An arginine flanked by two prolines marks this site on pyridoxamine 5'-phosphate oxidase from the TACK group of archaea. It lies on a strand that runs out of a loop rich in positive charge. The binder is a helical miniprotein of 80 residues. Every structure and binding outcome described here is computed, and none has been measured.

Target sequence: MKIDNLKSSLAKETEIELVVTGRKSRKLIPRPVWFVLKGTELLLLPVTGTNSQWYKNILQDPRVKIKSKGQSITGKLHPIAGKKEVGEVIRLFEEKYGPRDIKRYYPNPNVAASLPLD

Starting binder sequence: MSLSEELIALIEAIKEDLKAEGLSEAEAERETDVWQAAVVDNIPEDDPEWKKILSMSRKEAAAALSKKAEEYEEEIKRPQ

Predicted starting complex, target first:
Amino acid sequence: MKIDNLKSSLAKETEIELVVTGRKSRKLIPRPVWFVLKGTELLLLPVTGTNSQWYKNILQDPRVKIKSKGQSITGKLHPIAGKKEVGEVIRLFEEKYGPRDIKRYYPNPNVAASLPLD
Amino acid sequence: MSLSEELIALIEAIKEDLKAEGLSEAEAERETDVWQAAVVDNIPEDDPEWKKILSMSRKEAAAALSKKAEEYEEEIKRPQ
């Protein structure tokens, strides 16, 4: 799939489906996530930070699938735990979704994650 | 055997009960797969709910797991 087509499609979206592997059940678990596209990097912010179930799952198995509007891509999701780097992800989420919604929905955003699309 | 292994085994036993009642493998798997996500991979193993479910009859456990799955599916209507 051409990366330009994927980037154009994602630029129109507010929500995508993240599929992870359950760390105990080993079943594929789809769930909705917000995201920000920065260049060729897809950024995710777990709503409950390190307590988020999908975050815990990718620590055990980082292989994920992203699904949106009939398109999908697989890749390896990389944790972001540095405070400066997480702060930048939060700022990008605030630009896309609005600071009020980010403050309301993200009580303790202490980690993020990155999926290279290229 | 860990509590997660016990709960997974219980869910598989209920899945076999459903197939014995007439569901196909795919139908029974659809019924029970969400239970794995909602409980096994969602609730901490030290939560008393684990032992409570394991102490029930299989019929009671199926009802409890189905209720947990409904709660989970409502929760994940919001982005995670």
């Amino acid at each position: 799939m051409k990366i330009d087509n994927l980037k154009s499609s994602l630029a129109k979206e507010t929500e995508i489906e993240l599929v992870v592997t359950g760390r105990k059940s080993r079943k594929l678990i789809p769930r909705p996530v917000w995201f920000v596209l920065k260049g060729t990097e897809l950024l995710l912010l777990p709503v409950t930070g390190t307590n988020s179930q999908w975050y815990k799952n990718i620590l055990q198995d980082p292989r994920v699938k992203i699904k949106s509007k009939g398109q999908s891509i697989t890749g390896k999701l990389h944790p972001i735990a540095g405070k400066k780097e997480v702060g930048e992800v939060i700022r990008l989420f605030e630009e896309k979704y609005g600071p009020r919604d980010i403050k309301r929905y993200y009580p303790n955003p202490n980690v993020a994650a990155s999926l290279p699309l290229d | 055997m860990s509590l997660s292994e016990e709960l997974i085994a219980l869910i598989e036993a209920i899945k076999e009960d459903l197939k014995a009642e007439g569901l196909s493998e795919a139908e029974a798997e659809r019924e029970t797969d969400v239970w794995q996500a909602a409980v096994v991979d969602n609730i901490p193993e030290d939560d008393p709910e684990w032992k409570k479910i394991l102490s029930m009859s299989r019929k009671e456990a199926a009802a409890a797991l189905s209720k947990k799955a409904e709660e989970y599916e409502e929760e994940i209507k919001r982005p995670q």

In the starting model, the binder's second helix lies along the target's loop, R23 to S25, and the neighbouring K27 and I29. Binder Y72, on the fourth helix, hydrogen-bonds to the arginine, target R31, while the binder's tail reaches target P32, V33, W34, V47 and W54. Each mutant is made from the best design so far and compared with it.

What happens with a swap of S to R at position 4?

Prediction: The mutant is far less likely to bind, by the model. S4, on the binder's first helix, just grazes target K24, and with arginine there the model finds no convincing placement for the binder. A long, positive side chain next to a lysine may bring both crowding and repulsion. S4 stays.

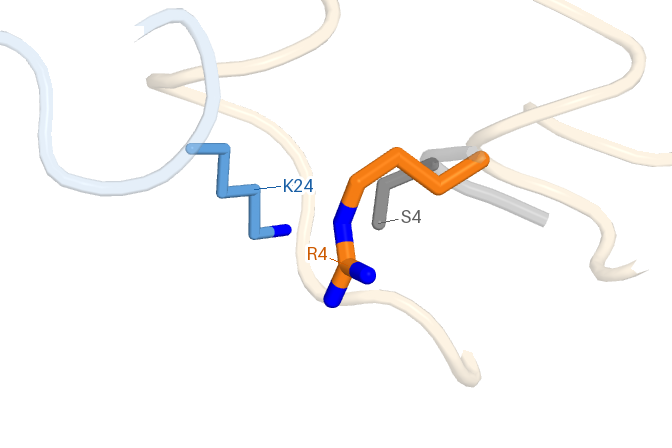
S to R at position 4 beside target K24, with the old side chain in gray, the new one in orange and target residues in blue. These views use one predicted model apiece and draw its polar contacts as dashes; the description keeps to bonds found in a majority of the models.

What about Q to N at position 36?

Prediction: The model rates this mutant more likely to bind, and it becomes the best design so far. On the second helix, N36 rests against target S25 and K27 just as Q36 does, while binder D33 loses its packing against K27. The shorter amide may fit more neatly beside the loop, though the contacts show no clear gain.

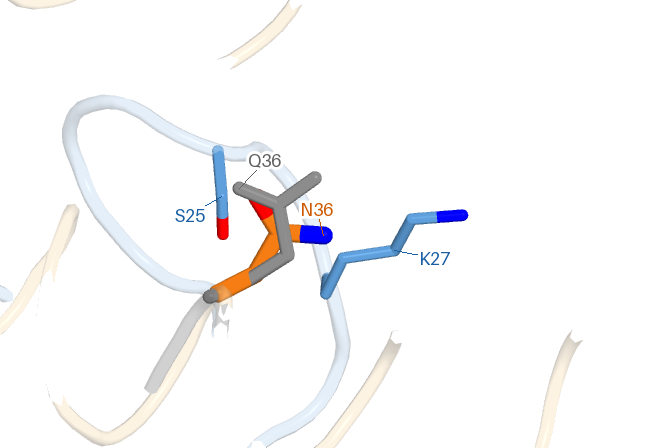
Q to N at position 36, with target S25 and K27.

How does N to D at position 42 fare?

Prediction: The modelled chance of binding falls steeply, so N42 is kept. This second-helix residue makes a hydrogen bond through its backbone to target Q53, whereas D42 merely leans on Q53. One possible cost is a new negative charge that finds no partner in this model.

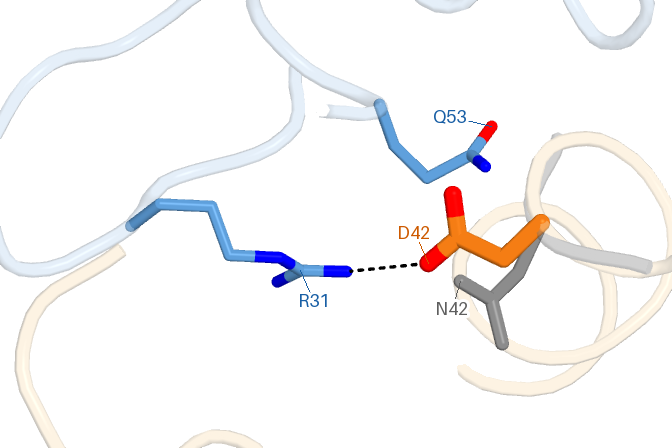
N to D at position 42, with target R31 and Q53.

What if D to T at position 33 is paired with N to L at position 42?

Prediction: Binding becomes much less likely in the model, and neither swap is kept. Binder D33 lightly touches target K27 and N42 bonds to Q53, but the mutant has no reliable docked position. It gives up an acid near a lysine and puts a greasy side chain beside a polar one, and either could be responsible.

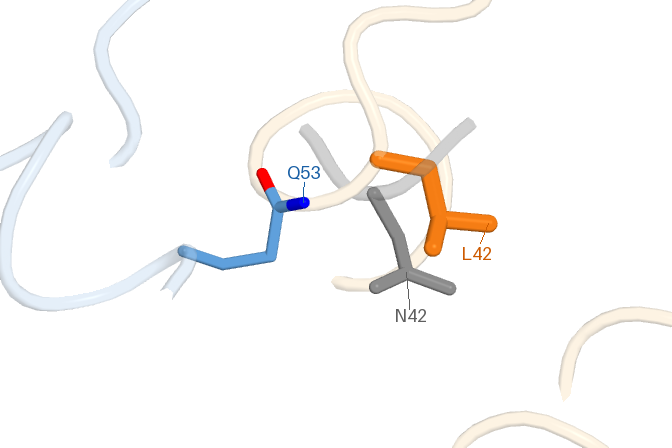
N to L at position 42 near target Q53, with the mutant laid onto the earlier design's pose.

And N to D at position 42 together with Y to W at position 72?

Prediction: By the model, the pair is far less likely to bind and is set aside. Before the swaps, binder N42 bonds to target Q53 and Y72 brushes I29 and R31. Afterwards the complex cannot be placed with confidence. D42 is already costly alone, so this says little about the tryptophan.

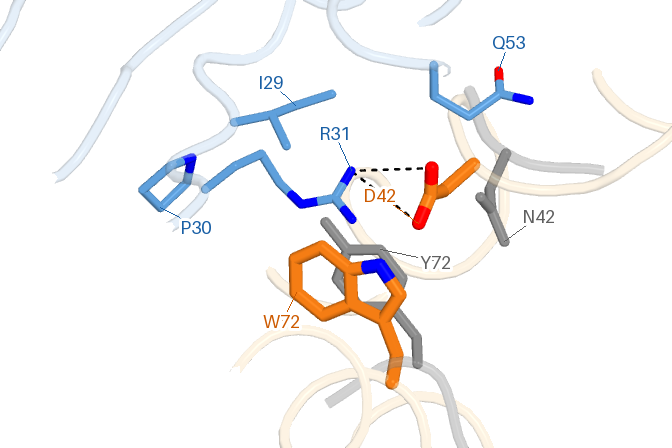
N to D at position 42 and Y to W at position 72, with target I29, P30, R31 and Q53.

What does D to A at position 41 do?

Prediction: It leaves the binder much less likely to bind, by the model. From the second helix, D41 hydrogen-bonds to the backbone of target R23, K24 and S25 and to the S25 side chain, and it sits against G22 and I29. A carboxylate is well suited to gathering a loop's backbone NH groups. Alanine cannot do this, which probably explains why no dependable complex emerges. D41 remains.

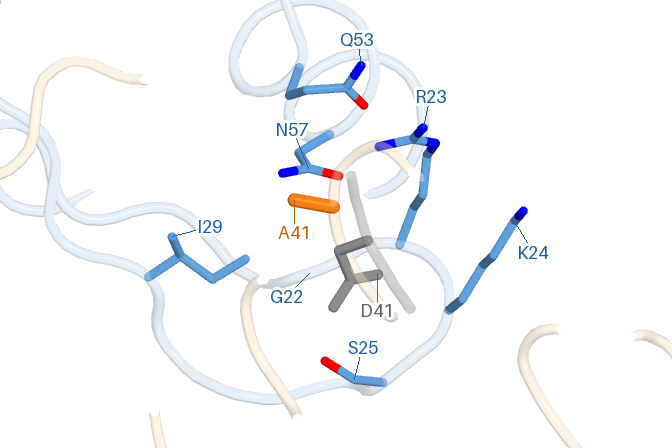
D to A at position 41, laid onto the earlier design's pose, with the target's G22 to S25 stretch and I29.

How does Y to W at position 72 do by itself?

Prediction: The computed likelihood of binding drops sharply, and Y72 stays. The tyrosine skims target I29 and R31, while tryptophan settles against I29 and binder D33 regains its packing on K27. These closer contacts do not explain the loss.

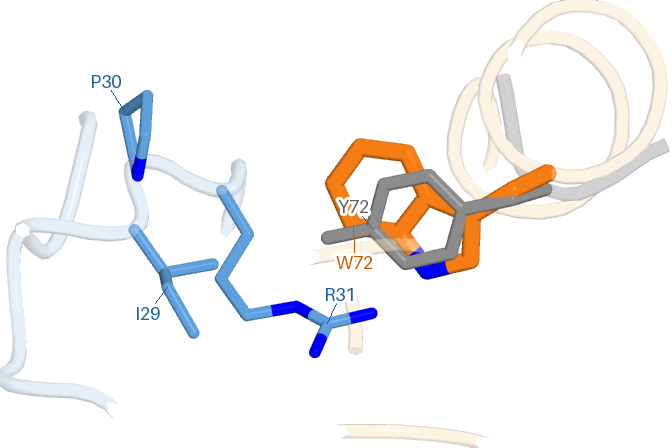
Y to W at position 72, with target I29, P30 and R31.

What comes of N to D at position 42, E to L at position 49 and Y to W at position 72?

Prediction: This mutant is less likely to bind, by the model, and is not kept. D42 trades the hydrogen bond to target Q53 for faint contact with Q53 and R31, and W72 lies against R31. Position 49, on the third helix, makes no lasting target contact as either residue. The setback is milder than with D42 and W72 alone, so L49 may help indirectly, perhaps by removing a negative charge.

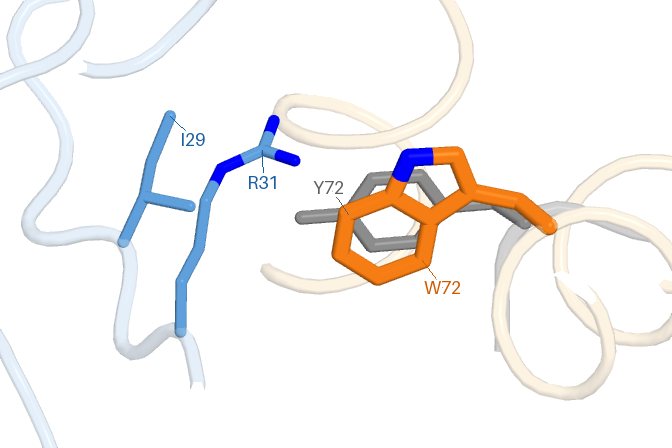
Y to W at position 72, with target I29 and R31.

What about M to Q at position 1, E to L at position 49 and Y to W at position 72?

Prediction: The model judges binding less likely, and the best design so far stands. Positions 1 and 49 have no settled contact with the target before or after. Binder W72 and I76 both now press on target R31. An aromatic ring can stack well on arginine, but the extra packing does not lift this combination.

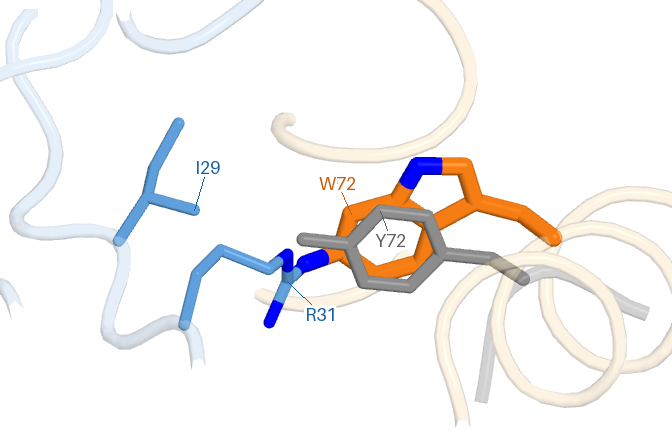
Y to W at position 72 beside target I29 and R31.

What follows from E to P at position 29, E to Q at position 45 and W to F at position 50?

Prediction: Together they make binding far less likely in the model, and all are discarded. Binder E29 grazes target K27, loop residue E45 forms a salt bridge with K24, and W50 on the third helix brushes that same lysine. The mutant has no trustworthy pose. Proline may disrupt the second helix and glutamine cannot keep the salt bridge, but the effects cannot be separated.

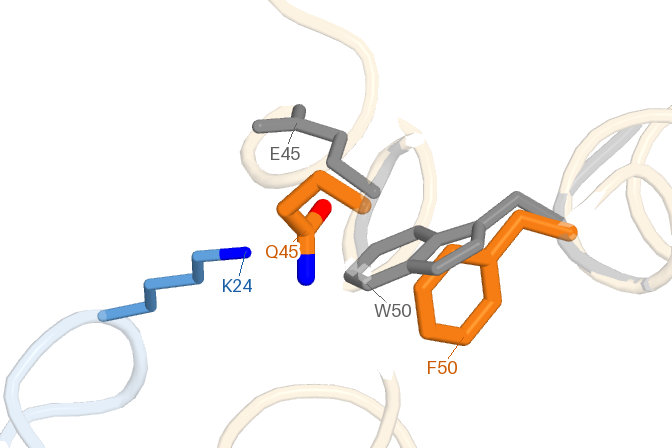
E to Q at position 45 and W to F at position 50 near target K24, laid onto the earlier design's pose.

Does W to M at position 35 make a difference?

Prediction: The mutant is about as likely to bind as before, by the model, so W35 stays. Although position 35 is on the second helix, neither side chain holds a contact with the target, which fits the lack of change.

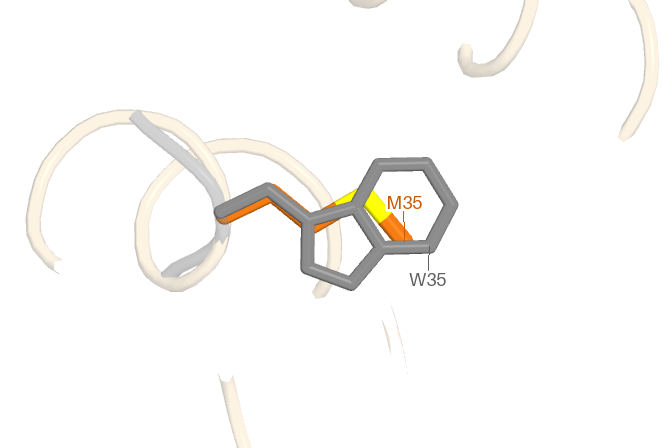
W to M at position 35, with no target residue close enough to be drawn.

What happens with A to E at position 64, Y to W at position 72 and I to M at position 76?

Prediction: Binding is more likely, by the model, and all three fourth-helix swaps enter the best design so far. W72 rests on target I29. Where I76 only skims target P30 and P32, M76 lies against R31 and P32, and binder Q80 shifts its packing from R31 to P32. Position 64 stays clear of the target. Flexible methionine may follow the strand better than branched isoleucine. Since W72 alone is harmful, its companions seem to matter, but neither can be credited individually.

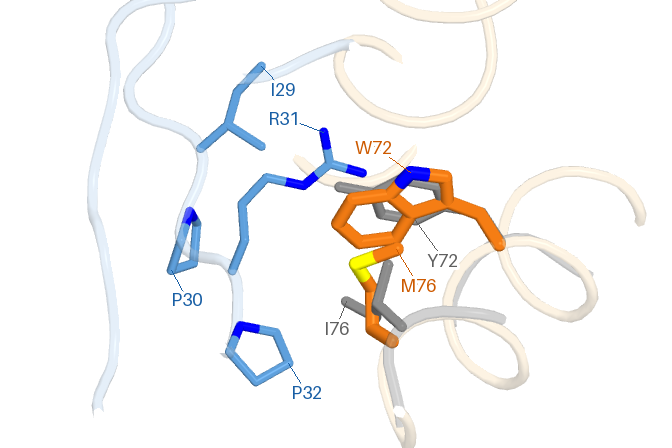
Y to W at position 72 and I to M at position 76, with target I29, P30, R31 and P32.

How do E to K at position 29 and R to F at position 78 fare?

Prediction: The model finds this mutant less likely to bind, and it is dropped. K29 loses the slight contact that E29 has with target K27, as might be expected of like charges. In the tail, F78 grazes target P32 just as R78 does. Binder W72 and Q80 gain contacts with target R31, but these evidently do not make up for the cost of one or both swaps.

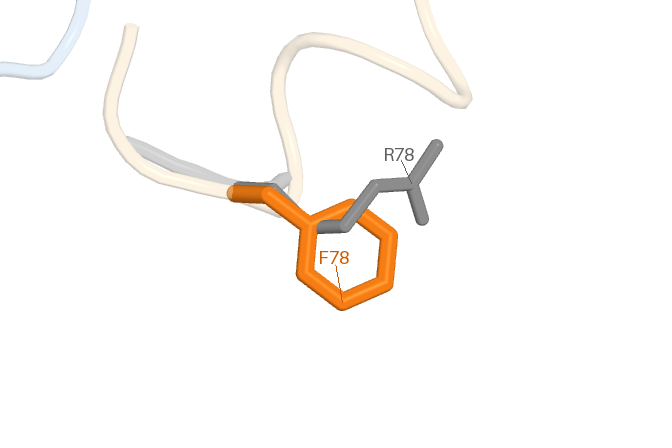
R to F at position 78, with no target residue near enough to be drawn.

What about E to W at position 29 with M to V at position 76?

Prediction: The modelled likelihood of binding plunges, so E29 and M76 remain. E29 lightly touches target K27 and M76 covers R31 and P32, whereas the mutant yields no credible complex. Valine may be too short to reach the strand, and tryptophan replaces an acid with bulk near a lysine. Either could do the damage.

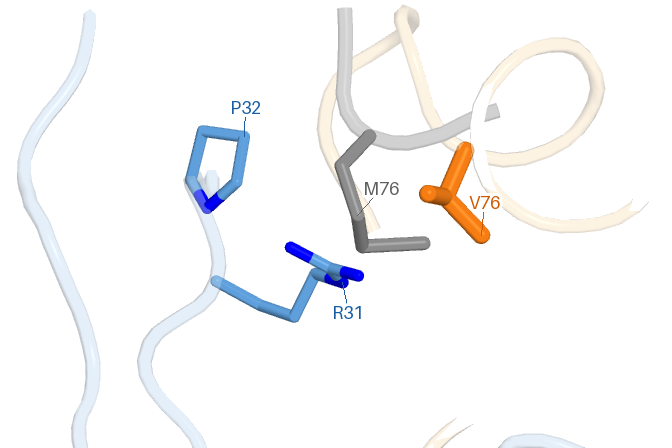
M to V at position 76, with target R31 and P32.

What does N to D at position 42 do now that the fourth helix has changed?

Prediction: The mutant is again far less likely to bind, by the model, and N42 is retained. Both asparagine and aspartate make only glancing contact with target Q53. The contacts do not account for so large a drop, though the added charge again has no partner.

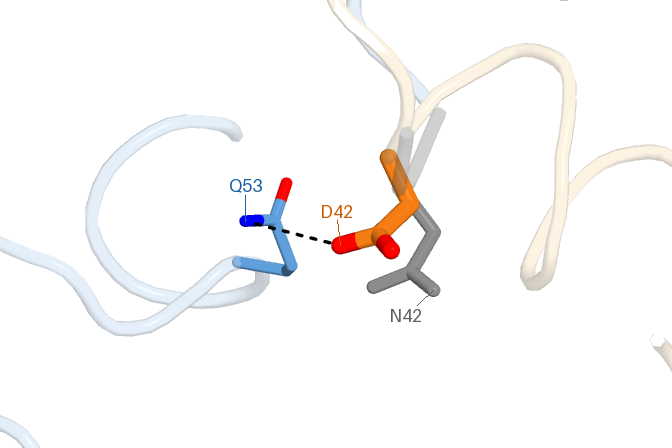
N to D at position 42 beside target Q53.

What if E to K at position 31 accompanies N to D at position 42?

Prediction: This pair is more likely to bind, by the model, and gives a new best design so far. Instead of brushing target Q53, D42 rests on it, hydrogen-bonds to it through the backbone and forms a salt bridge with target R31. Binder W50 also packs against target K24. The binder's own position 31, on the second helix, has no stable target contact as E or K, yet it is the only difference from the preceding mutant. Lysine may offset the added negative charge or subtly reposition the helix. It is not tested without D42.

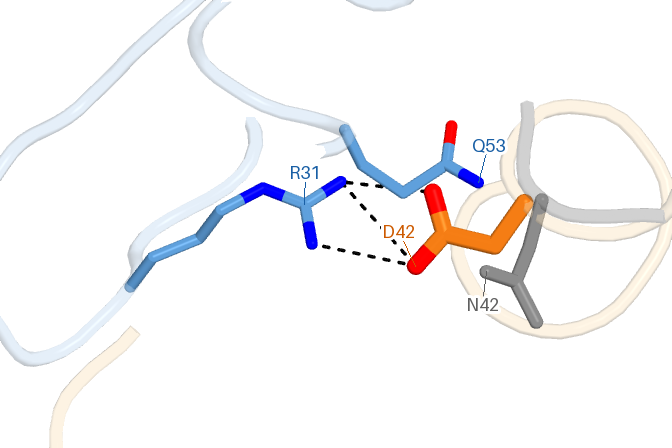
N to D at position 42, with target R31 and Q53.

How does W to M at position 35 fare in this setting?

Prediction: Here the model rates the mutant more likely to bind, and M35 is carried forward. Neither residue engages the target, and packing is actually lost between binder S4 and target K24 and between binder D41 and target I29. The contacts leave the gain unexplained. A swap that was neutral earlier may now ease the packing within the binder.

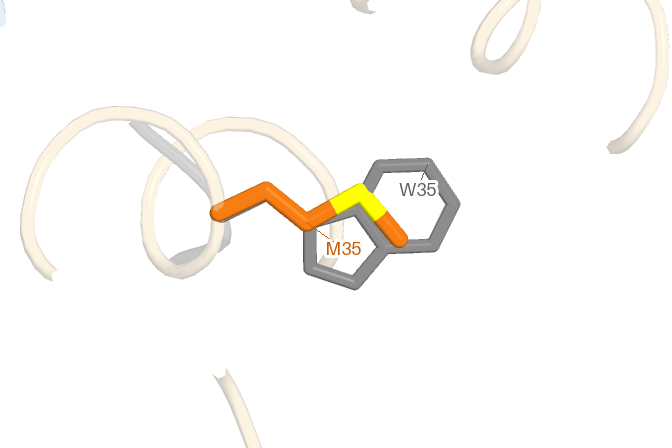
W to M at position 35, with no target residue in range to be drawn.

What is the effect of K to S at position 59?

Prediction: The computed chance of binding is essentially unchanged, and K59 stays. This fourth-helix position makes no persistent contact with the target as lysine or serine, so the interface has little to gain or lose.

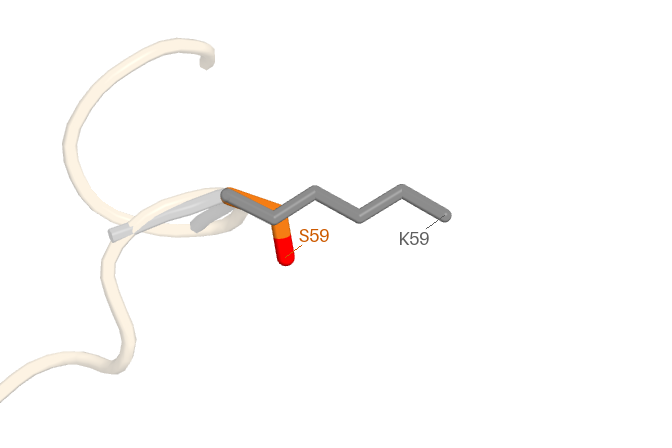
K to S at position 59, with no target residue close enough to be drawn.

What about R to K at position 78?

Prediction: By the model, the mutant is less likely to bind, so R78 is kept. Both side chains barely reach target P32, and binder D41 regains its packing on target I29. The charge is the same, and the contacts offer no reason for the decline.

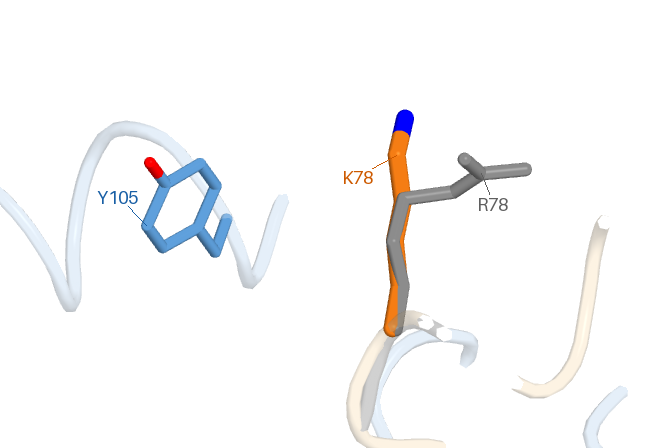
R to K at position 78, with target Y105.

The best design overall carries E to K at position 31, W to M at position 35, Q to N at position 36, N to D at position 42, A to E at position 64, Y to W at position 72 and I to M at position 76. The model places it confidently and rates it far more likely to bind than the starting design.

Final binder sequence: MSLSEELIALIEAIKEDLKAEGLSEAEAERKTDVMNAAVVDDIPEDDPEWKKILSMSRKEAAAELSKKAEEWEEEMKRPQ

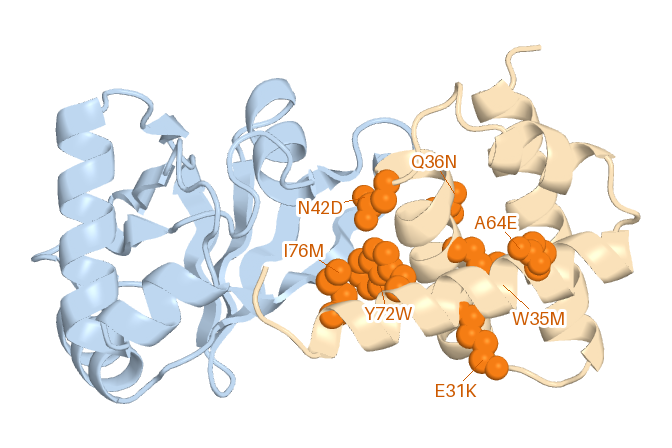
The whole final complex, with the target in pale blue, the binder in pale orange and the side chains that differ from the start as orange spheres.

So what does this target want from a binder? The predictions favor a second helix that meets the positive loop with short acidic and polar side chains. The clearest case is D41, which holds the backbone of target R23 to S25. Binder D33 pairs with target K27, and the amide of N36 does better than glutamine against S25 and K27. Small nonpolar residues complete this face, with binder A37 on target I29 and V40 on K24 and S25. Binder D42 can pair with target R31, but it is favored only alongside binder K31.

Along the strand, the predictions favor nonpolar cover, with binder W72 on target I29 and M76 on R31 and P32, a pairing that succeeds in the company of E64. In the tail, P79 lies on target V33 and W34, and Q80 uses its backbone to bond with P32, V47 and W54, although neither position is varied. Methionine at 35 and arginine at 78 are preferred for reasons the contacts do not reveal.

The predictions argue against arginine at position 4, removing the carboxylate at 41, and introducing D42 or W72 without their accompanying swaps. Mutants that replace the acids at 29, 33 or 45, or shorten M76, also do poorly, though always with other swaps present. Extra contacts alone do not reliably make binding more likely in the model, so each swap is best judged in the design that will carry it.